The target is a DUF982 domain-containing protein from Mesorhizobium sp., and the sequence used may be a single domain of it. The binder is a nanobody (VHH) of 122 residues. All structures and outcomes described here are computed predictions, not measurements.

Target sequence: MKVGSFSHPIHVFVGLGFPYEISSVMEACQVLDEWSGSRTSIHAATSAACRSALAGKTDVESARLAFEAFALAQGILAPDALQAGDEQSDRFSVSVN

Starting nanobody: EVQLQASGGGLVQAGGSLRLSCAASGSFLLPLGSAWYRQSPGKERELVAKSEAGITTYADSVKGRFTISNDAAKNTVDLQMNSLKPEDTAVYYCNAILVIRRGGRYTLEDVWGQGTQVTVSS

This is the structural model for those sequences.
Amino acid sequence: MKVGSFSHPIHVFVGLGFPYEISSVMEACQVLDEWSGSRTSIHAATSAACRSALAGKTDVESARLAFEAFALAQGILAPDALQAGDEQSDRFSVSVN
Amino acid sequence: EVQLQASGGGLVQAGGSLRLSCAASGSFLLPLGSAWYRQSPGKERELVAKSEAGITTYADSVKGRFTISNDAAKNTVDLQMNSLKPEDTAVYYCNAILVIRRGGRYTLEDVWGQGTQVTVSS
């Protein structure tokens, strides 16, 4: 039984603009705990929602939606990264400059 | 468009009680947190009570007298205010952090309502 797994992963740009996959509440909590951007009421509410789900007090899908909405509000939400082949250079070159 | 409206204010004698309600109009997916703030003339707006992920927080000046709660049937966030004092006189505002649909995607927004006046006579 794996508590906290997302129904669909969320891909985000962190660090030097490389997207990476967030597939659980624990991973979402890590991004929020290490957050170097503004720690506004939105960050606090998202952190509380994800921590509550990690503790098993609230449902995981609500935490996933909250984290995805947070990523969009922060401008770090990426497309799904698992399409094969030839699209990666276009996304990467547009994002990095 | 999502808007919050606080209601339930009024004039009450010291020692009395009031219950404030915060209702949302418009479409949102879910609330992540809600709060009540107040502002007296000439002072900055201050946090009174907050509910976030099932955890409630109160200003020291209202602990034991005020209770924040959710009414799922009415879809409101309420503030029960007991043992009211003249220093509780203020405009009370509700606030929520909501997941809201924008342009086919969901984002988080920090939404505020118009206030409701509470006046406590000595």

The site is a helical surface formed by target residues in the stretches S41 to S52 and S62 to A73. It is rich in alanine, with larger hydrophobic side chains at I42, L65, F70 and L72. Numbering is sequential along each chain and follows no antibody scheme.

In the starting design, CDR1 places L29 against target L65, L30 against target S62, and L32 against target A45 and A66. In CDR2, E52 rests on target A45 and A48, and A53 on target A48. In CDR3, I97 meets target S41 and A45, V99 meets target A69, R105 meets target L72, and L108 covers target I42, A69 and F70, while D110 hydrogen-bonds to target S41. All mutations are in the nanobody. Each mutant is built from and compared with the reference, the best design up to that point.

The E52L/D110T mutant ranks worse than the starting design. It has no reliable placement on the target, so its contacts cannot be read. Both mutations remove a negative charge, one from the CDR2 residue lying on target A45 and A48, the other from the CDR3 partner of target S41. Either loss could be responsible.

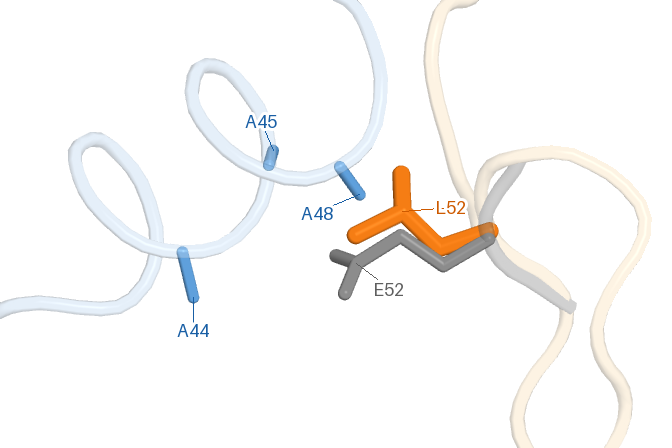
E52L laid onto the earlier design's pose beside target A44, A45 and A48, with the old side chain gray, the new one orange and target residues blue, as in all close-ups. In every panel, a dashed line is a polar contact in that particular model; the text counts only contacts that most of the models share.

I100V ranks better and becomes the reference. Neither isoleucine nor valine at this CDR3 position holds a steady contact with the target, but nanobody T107 now packs against target L72. Removing one methyl group may therefore act indirectly, by changing how the loop settles.

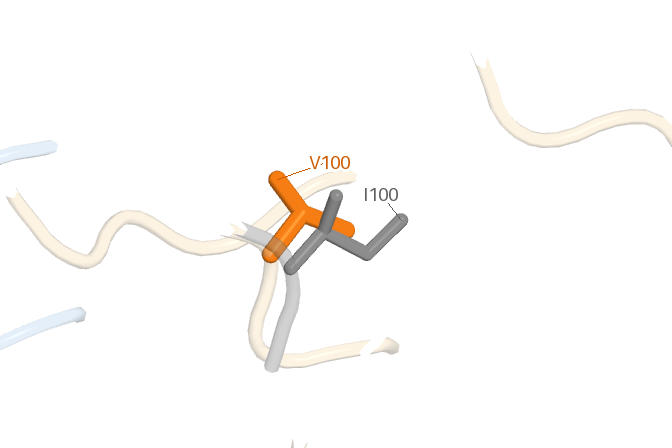
I100V, with no target residue near enough to be drawn.

G33S/Y106T ranks about level with the reference and is not kept. In CDR1, S33 grazes target A45, where glycine had no stable contact. In CDR3, the packing of Y106 on target L65 gives way to faint contacts between threonine and target L65, E68, A69 and L72, and T107 leaves target L72. The ranking does not reflect this apparent loosening.

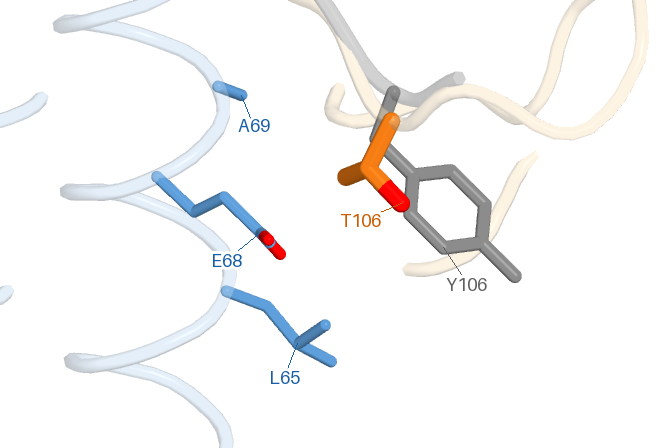
Y106T with target L65, E68 and A69.

The triple mutant S34M/A53G/T56N ranks better, and all three mutations are carried forward. Position 34 in CDR1 and position 56 in CDR2 have no lasting target contact before or after. At position 53, alanine packed on target A48, whereas glycine only brushes target A48 and S52. Glycine could give CDR2 more room or backbone freedom, but the contacts do not explain the gain or single out one mutation.

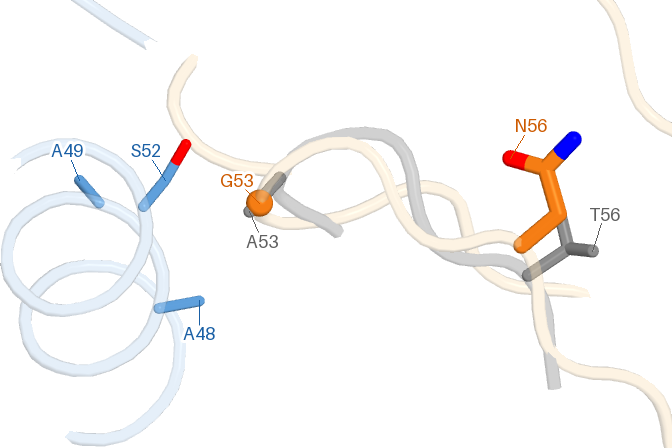
A53G and T56N with target A48, A49 and S52.

L29W/G53N/T107R ranks far worse. No dependable pose emerges. Each mutation enlarges a residue at the interface: L29, now only lightly touching target L65, G53 beside target A48 and S52, and T107 on target L72, which also acquires a positive charge. Crowding is a plausible cause, though it cannot be pinned to one position.

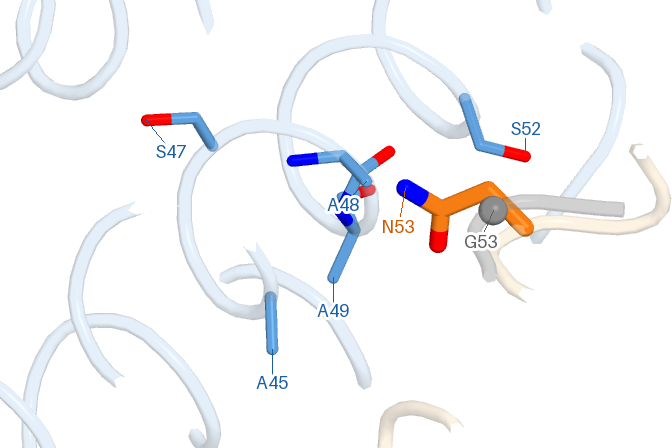
G53N laid onto the earlier design's pose, with target A45, S47, A48, A49 and S52.

With G33S alone, the ranking is essentially unchanged and the reference stays. Serine again makes a marginal contact with target A45, and nanobody L30 gains packing on target L65. A small polar side chain seems to fit here without adding anything useful.

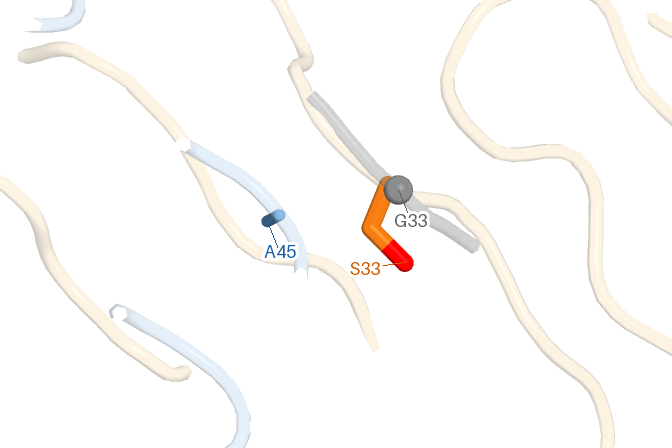
G33S beside target A45.

L29I/I97A/L108I ranks worse. The nanobody adopts a different pose, in which I29 packs on target L65 and A66 and A97 has none of the contacts that I97 made with target S41, I42 and A45. Residue 108 leaves target I42, A69 and F70 to pack on target F92 and form backbone hydrogen bonds with target S93 and S95. These new contacts near the target's C-terminus apparently fail to compensate for the lost CDR3 packing on the helices.

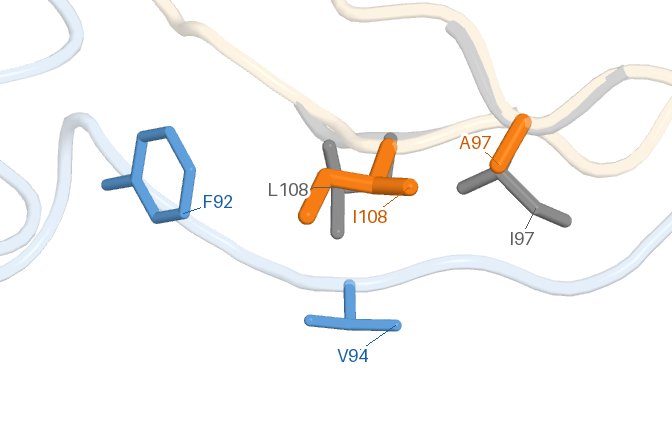
L108I and I97A with target F92 and V94, the old binder laid onto the new pose.

On its own, Y106T ranks far worse. Threonine packs on target A69 in place of the tyrosine's contact with target L65. Although nanobody L30 picks up target L65, three other CDR3 contacts disappear: I97 with target I42, V99 with target A69 and T107 with target L72. The aromatic ring may help to seat the whole loop, although the same mutation was tolerated alongside G33S in an earlier reference.

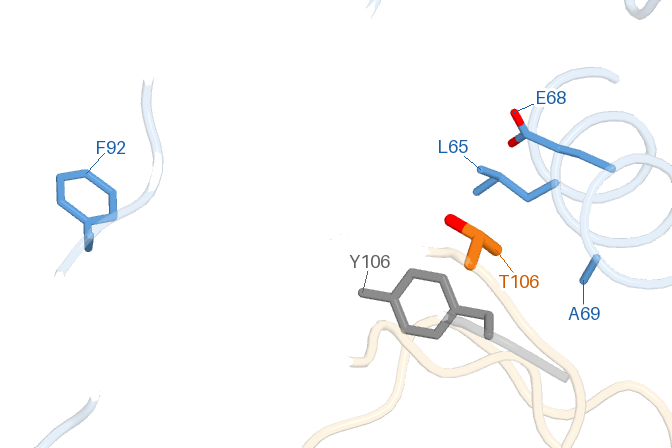
Y106T with target L65, E68, A69 and F92.

The L32Y/E52R/T107Y mutant ranks far worse, and its position on the target is unresolved. In the reference, L32 lies on target A45 and A66, E52 on target A45 and A48, and T107 on target L72. All three replacements are bulkier, and E52R also reverses a charge. Alanine-rich helix surfaces let a partner approach closely, so there may be little space for such side chains.

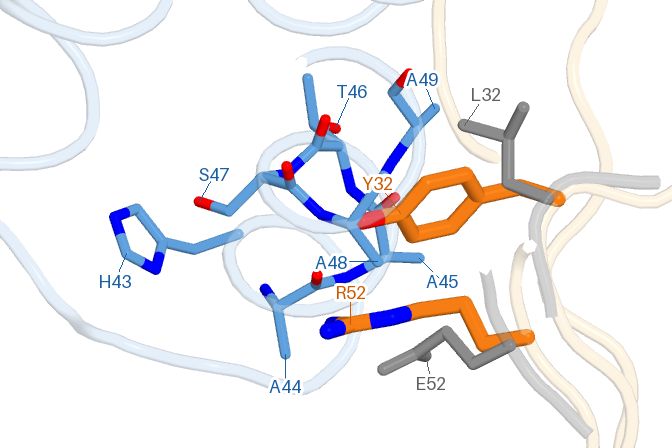
L32Y and E52R laid onto the earlier design's pose, with target residues H43 to A49.

L30G/G33S/I97R also ranks far worse. The prediction settles on no convincing pose. L30 has no steady target contact in this reference, and G33S was neutral by itself. Suspicion falls on I97R, which puts a long, charged side chain where isoleucine packed on target S41, I42 and A45, but glycine at position 30 could also loosen CDR1.

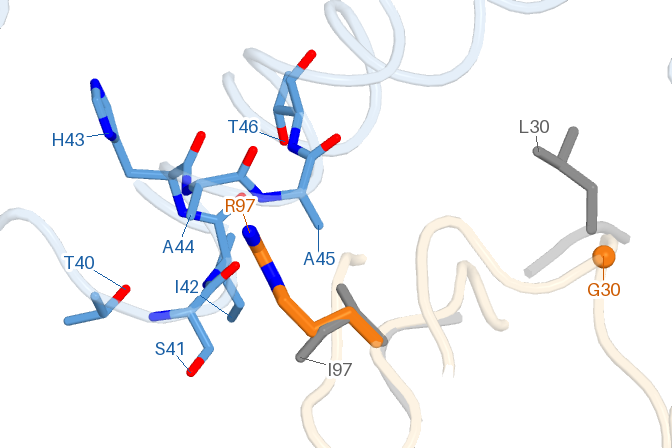
I97R and L30G laid onto the earlier design's pose, with target residues T40 to T46.

Y106T/T107V ranks far below the reference. It lacks a trustworthy pose, having altered the adjacent CDR3 residues that rest on target L65 and L72. Because Y106T alone already causes a large drop in this background, the result says little about the valine.

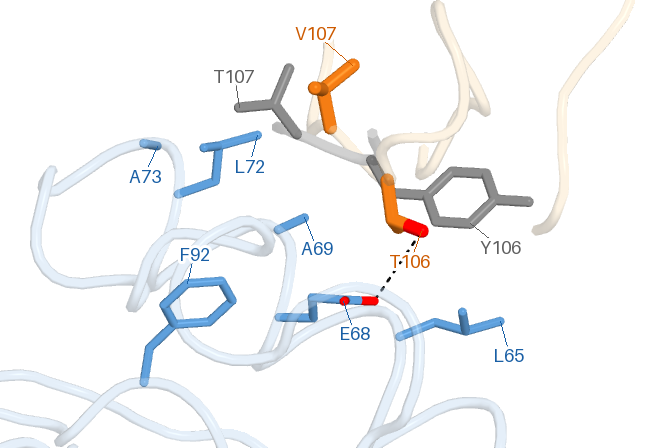
Y106T and T107V with target L65, E68, A69, L72, A73 and F92.

L30V ranks worse. Valine packs on target S62, where leucine had no steady contact, but CDR3 rearranges. V99 moves from target A69 to target L65 and A66, Y106 gains target E68, I97 loses target I42, and T107 loses target L72. The shorter, branched CDR1 side chain seems to gain a local contact at the cost of a less favorable CDR3 fit.

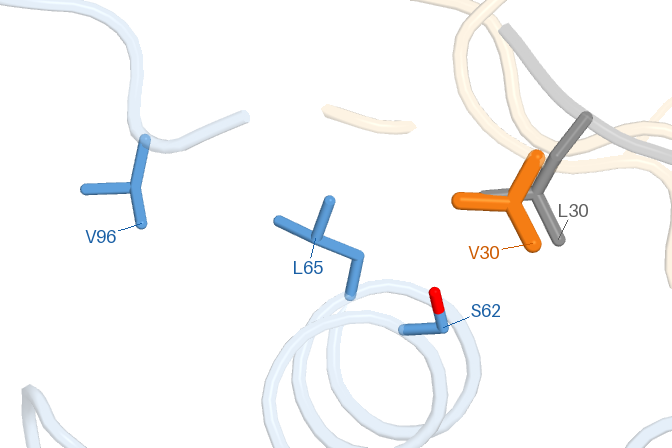
L30V with target S62, L65 and V96.

L29S/L108A ranks better, and both mutations enter the reference. S29 touches target L65 as lightly as leucine did, while nanobody L30 gains packing on target S62. A108 gives up the leucine's contact with target F70, keeps target I42 and A69, and forms a backbone-to-backbone hydrogen bond with target A69. The smaller side chain plausibly lets the CDR3 main chain approach the helix, but neither mutation is tested alone.

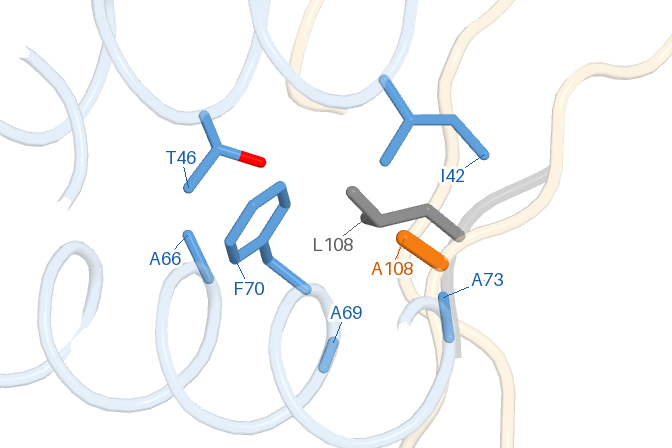
L108A with target I42, T46, A66, A69, F70 and A73.

I55V ranks no differently from the reference and is set aside. This CDR2 position makes no sustained target contact with either side chain, which is consistent with a conservative change having little effect.

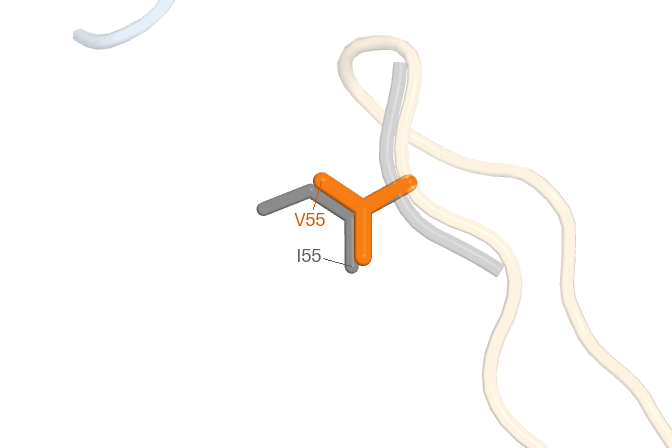
I55V, with no target residue close enough to appear.

Applied to the reference that now carries S29 and A108, Y106T/T107V again ranks far worse. As before, no credible pose is found once the residues facing target L65 and L72 are replaced. The added backbone hydrogen bond at position 108 evidently does not make this pair dispensable.

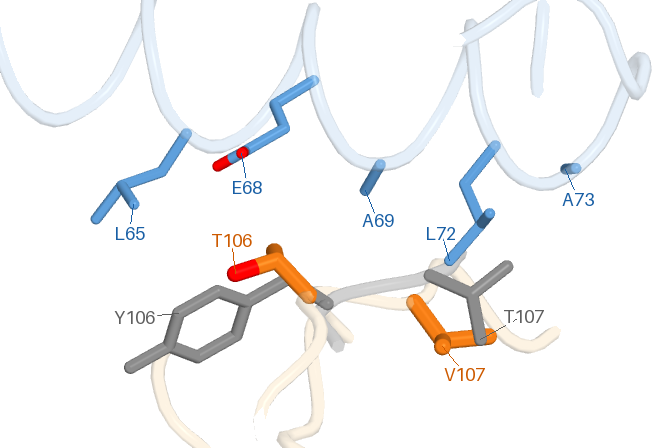
Y106T and T107V with target L65, E68, A69, L72 and A73.

I55V/T107V ranks far worse. V55 remains without a steady target contact, and V107 packs on target L72 just as threonine did. Since I55V alone was neutral, T107V is the likely cause. Valine resembles threonine in shape but has a methyl in place of the hydroxyl, so that polar group may support the loop or its exposure to water. The target contacts offer no explanation.

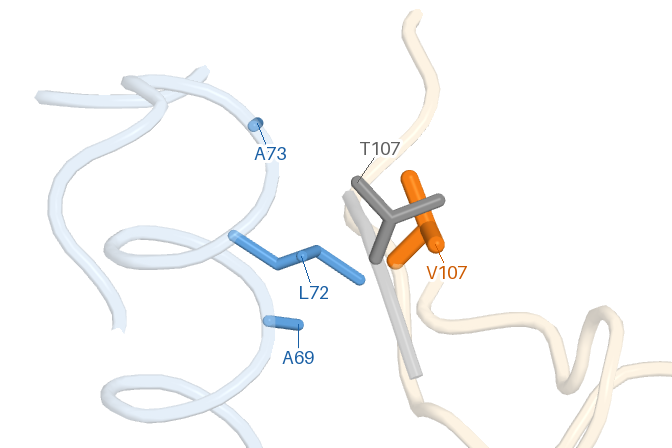
T107V with target A69, L72 and A73.

For L30V/G33S/Y106T the ranking is worse. V30 retains target S62 but loses the leucine's contact with target L65, and S33 skims target A45. T106 packs on target L65, E68 and A69 and hydrogen-bonds to target E68. Meanwhile, V99 shifts from target A69 to target A66, T107 parts from target L72, and A108 loses its backbone hydrogen bond. The new polar contact does not appear to offset these losses.

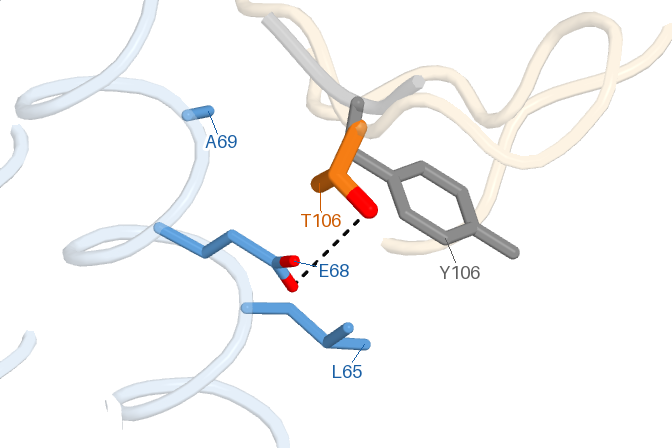
Y106T beside target L65, E68 and A69.

Y106T alone ranks worse in this background too. Threonine again packs on target A69, giving up the tyrosine's contact with target L65, with no other notable change. The drop is smaller than in its earlier single test, but both results favor the large aromatic side chain.

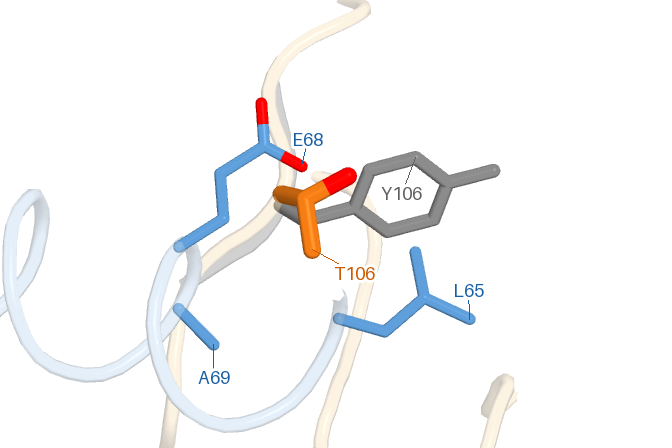
Y106T and target residues L65, E68 and A69.

The best design overall is the reference established by L29S/L108A, which carries L29S/S34M/A53G/T56N/I100V/L108A relative to the start. It ranks far better than the starting nanobody, and its predicted interface is of moderate confidence.

Final nanobody: EVQLQASGGGLVQAGGSLRLSCAASGSFSLPLGMAWYRQSPGKERELVAKSEGGINTYADSVKGRFTISNDAAKNTVDLQMNSLKPEDTAVYYCNAILVVRRGGRYTAEDVWGQGTQVTVSS

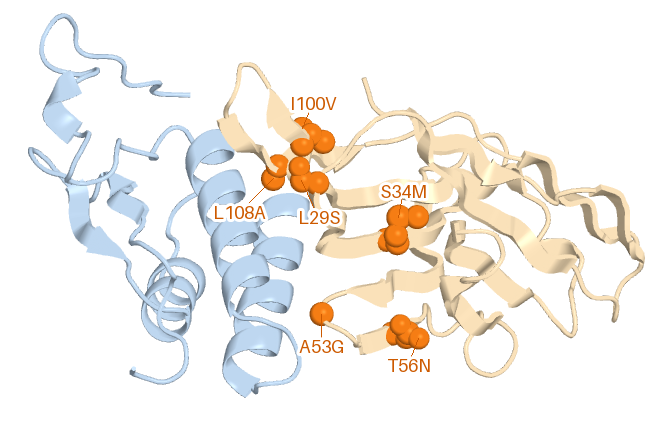
The whole final complex, with the target pale blue, the binder pale orange and side chains that differ from the start as orange spheres.

Against this target, the predictions favor close, largely hydrophobic packing on the helical surface, led by CDR3. There, aliphatic I97 covers target S41, I42 and A45, and V99 covers target L65 and A69. Aromatic Y106 rests on target L65, R105 and the small, polar T107 on target L72, and D110 on target I42. Alanine at 108, introduced together with serine at 29, packs on target I42 and A69 while hydrogen-bonding to the latter through the backbone. The other loops complete the interface, with L30 on target S62 and L65, L32 on target A45 and A66, and E52 on target A45 and A48.

The predictions disfavor threonine at nanobody position 106 in most settings, valine at 30 and, very probably, valine at 107. They also disfavor combinations that add bulk at 29, 32, 52, 53 or 107, put alanine or arginine at 97, or remove the acids at 52 and 110, although those effects are not separated. Small changes at 33 and 55 are neutral. Every improvement includes a shortened side chain, so the predictions favor leaving room for the loops to settle while preserving the residues that pack on the helices.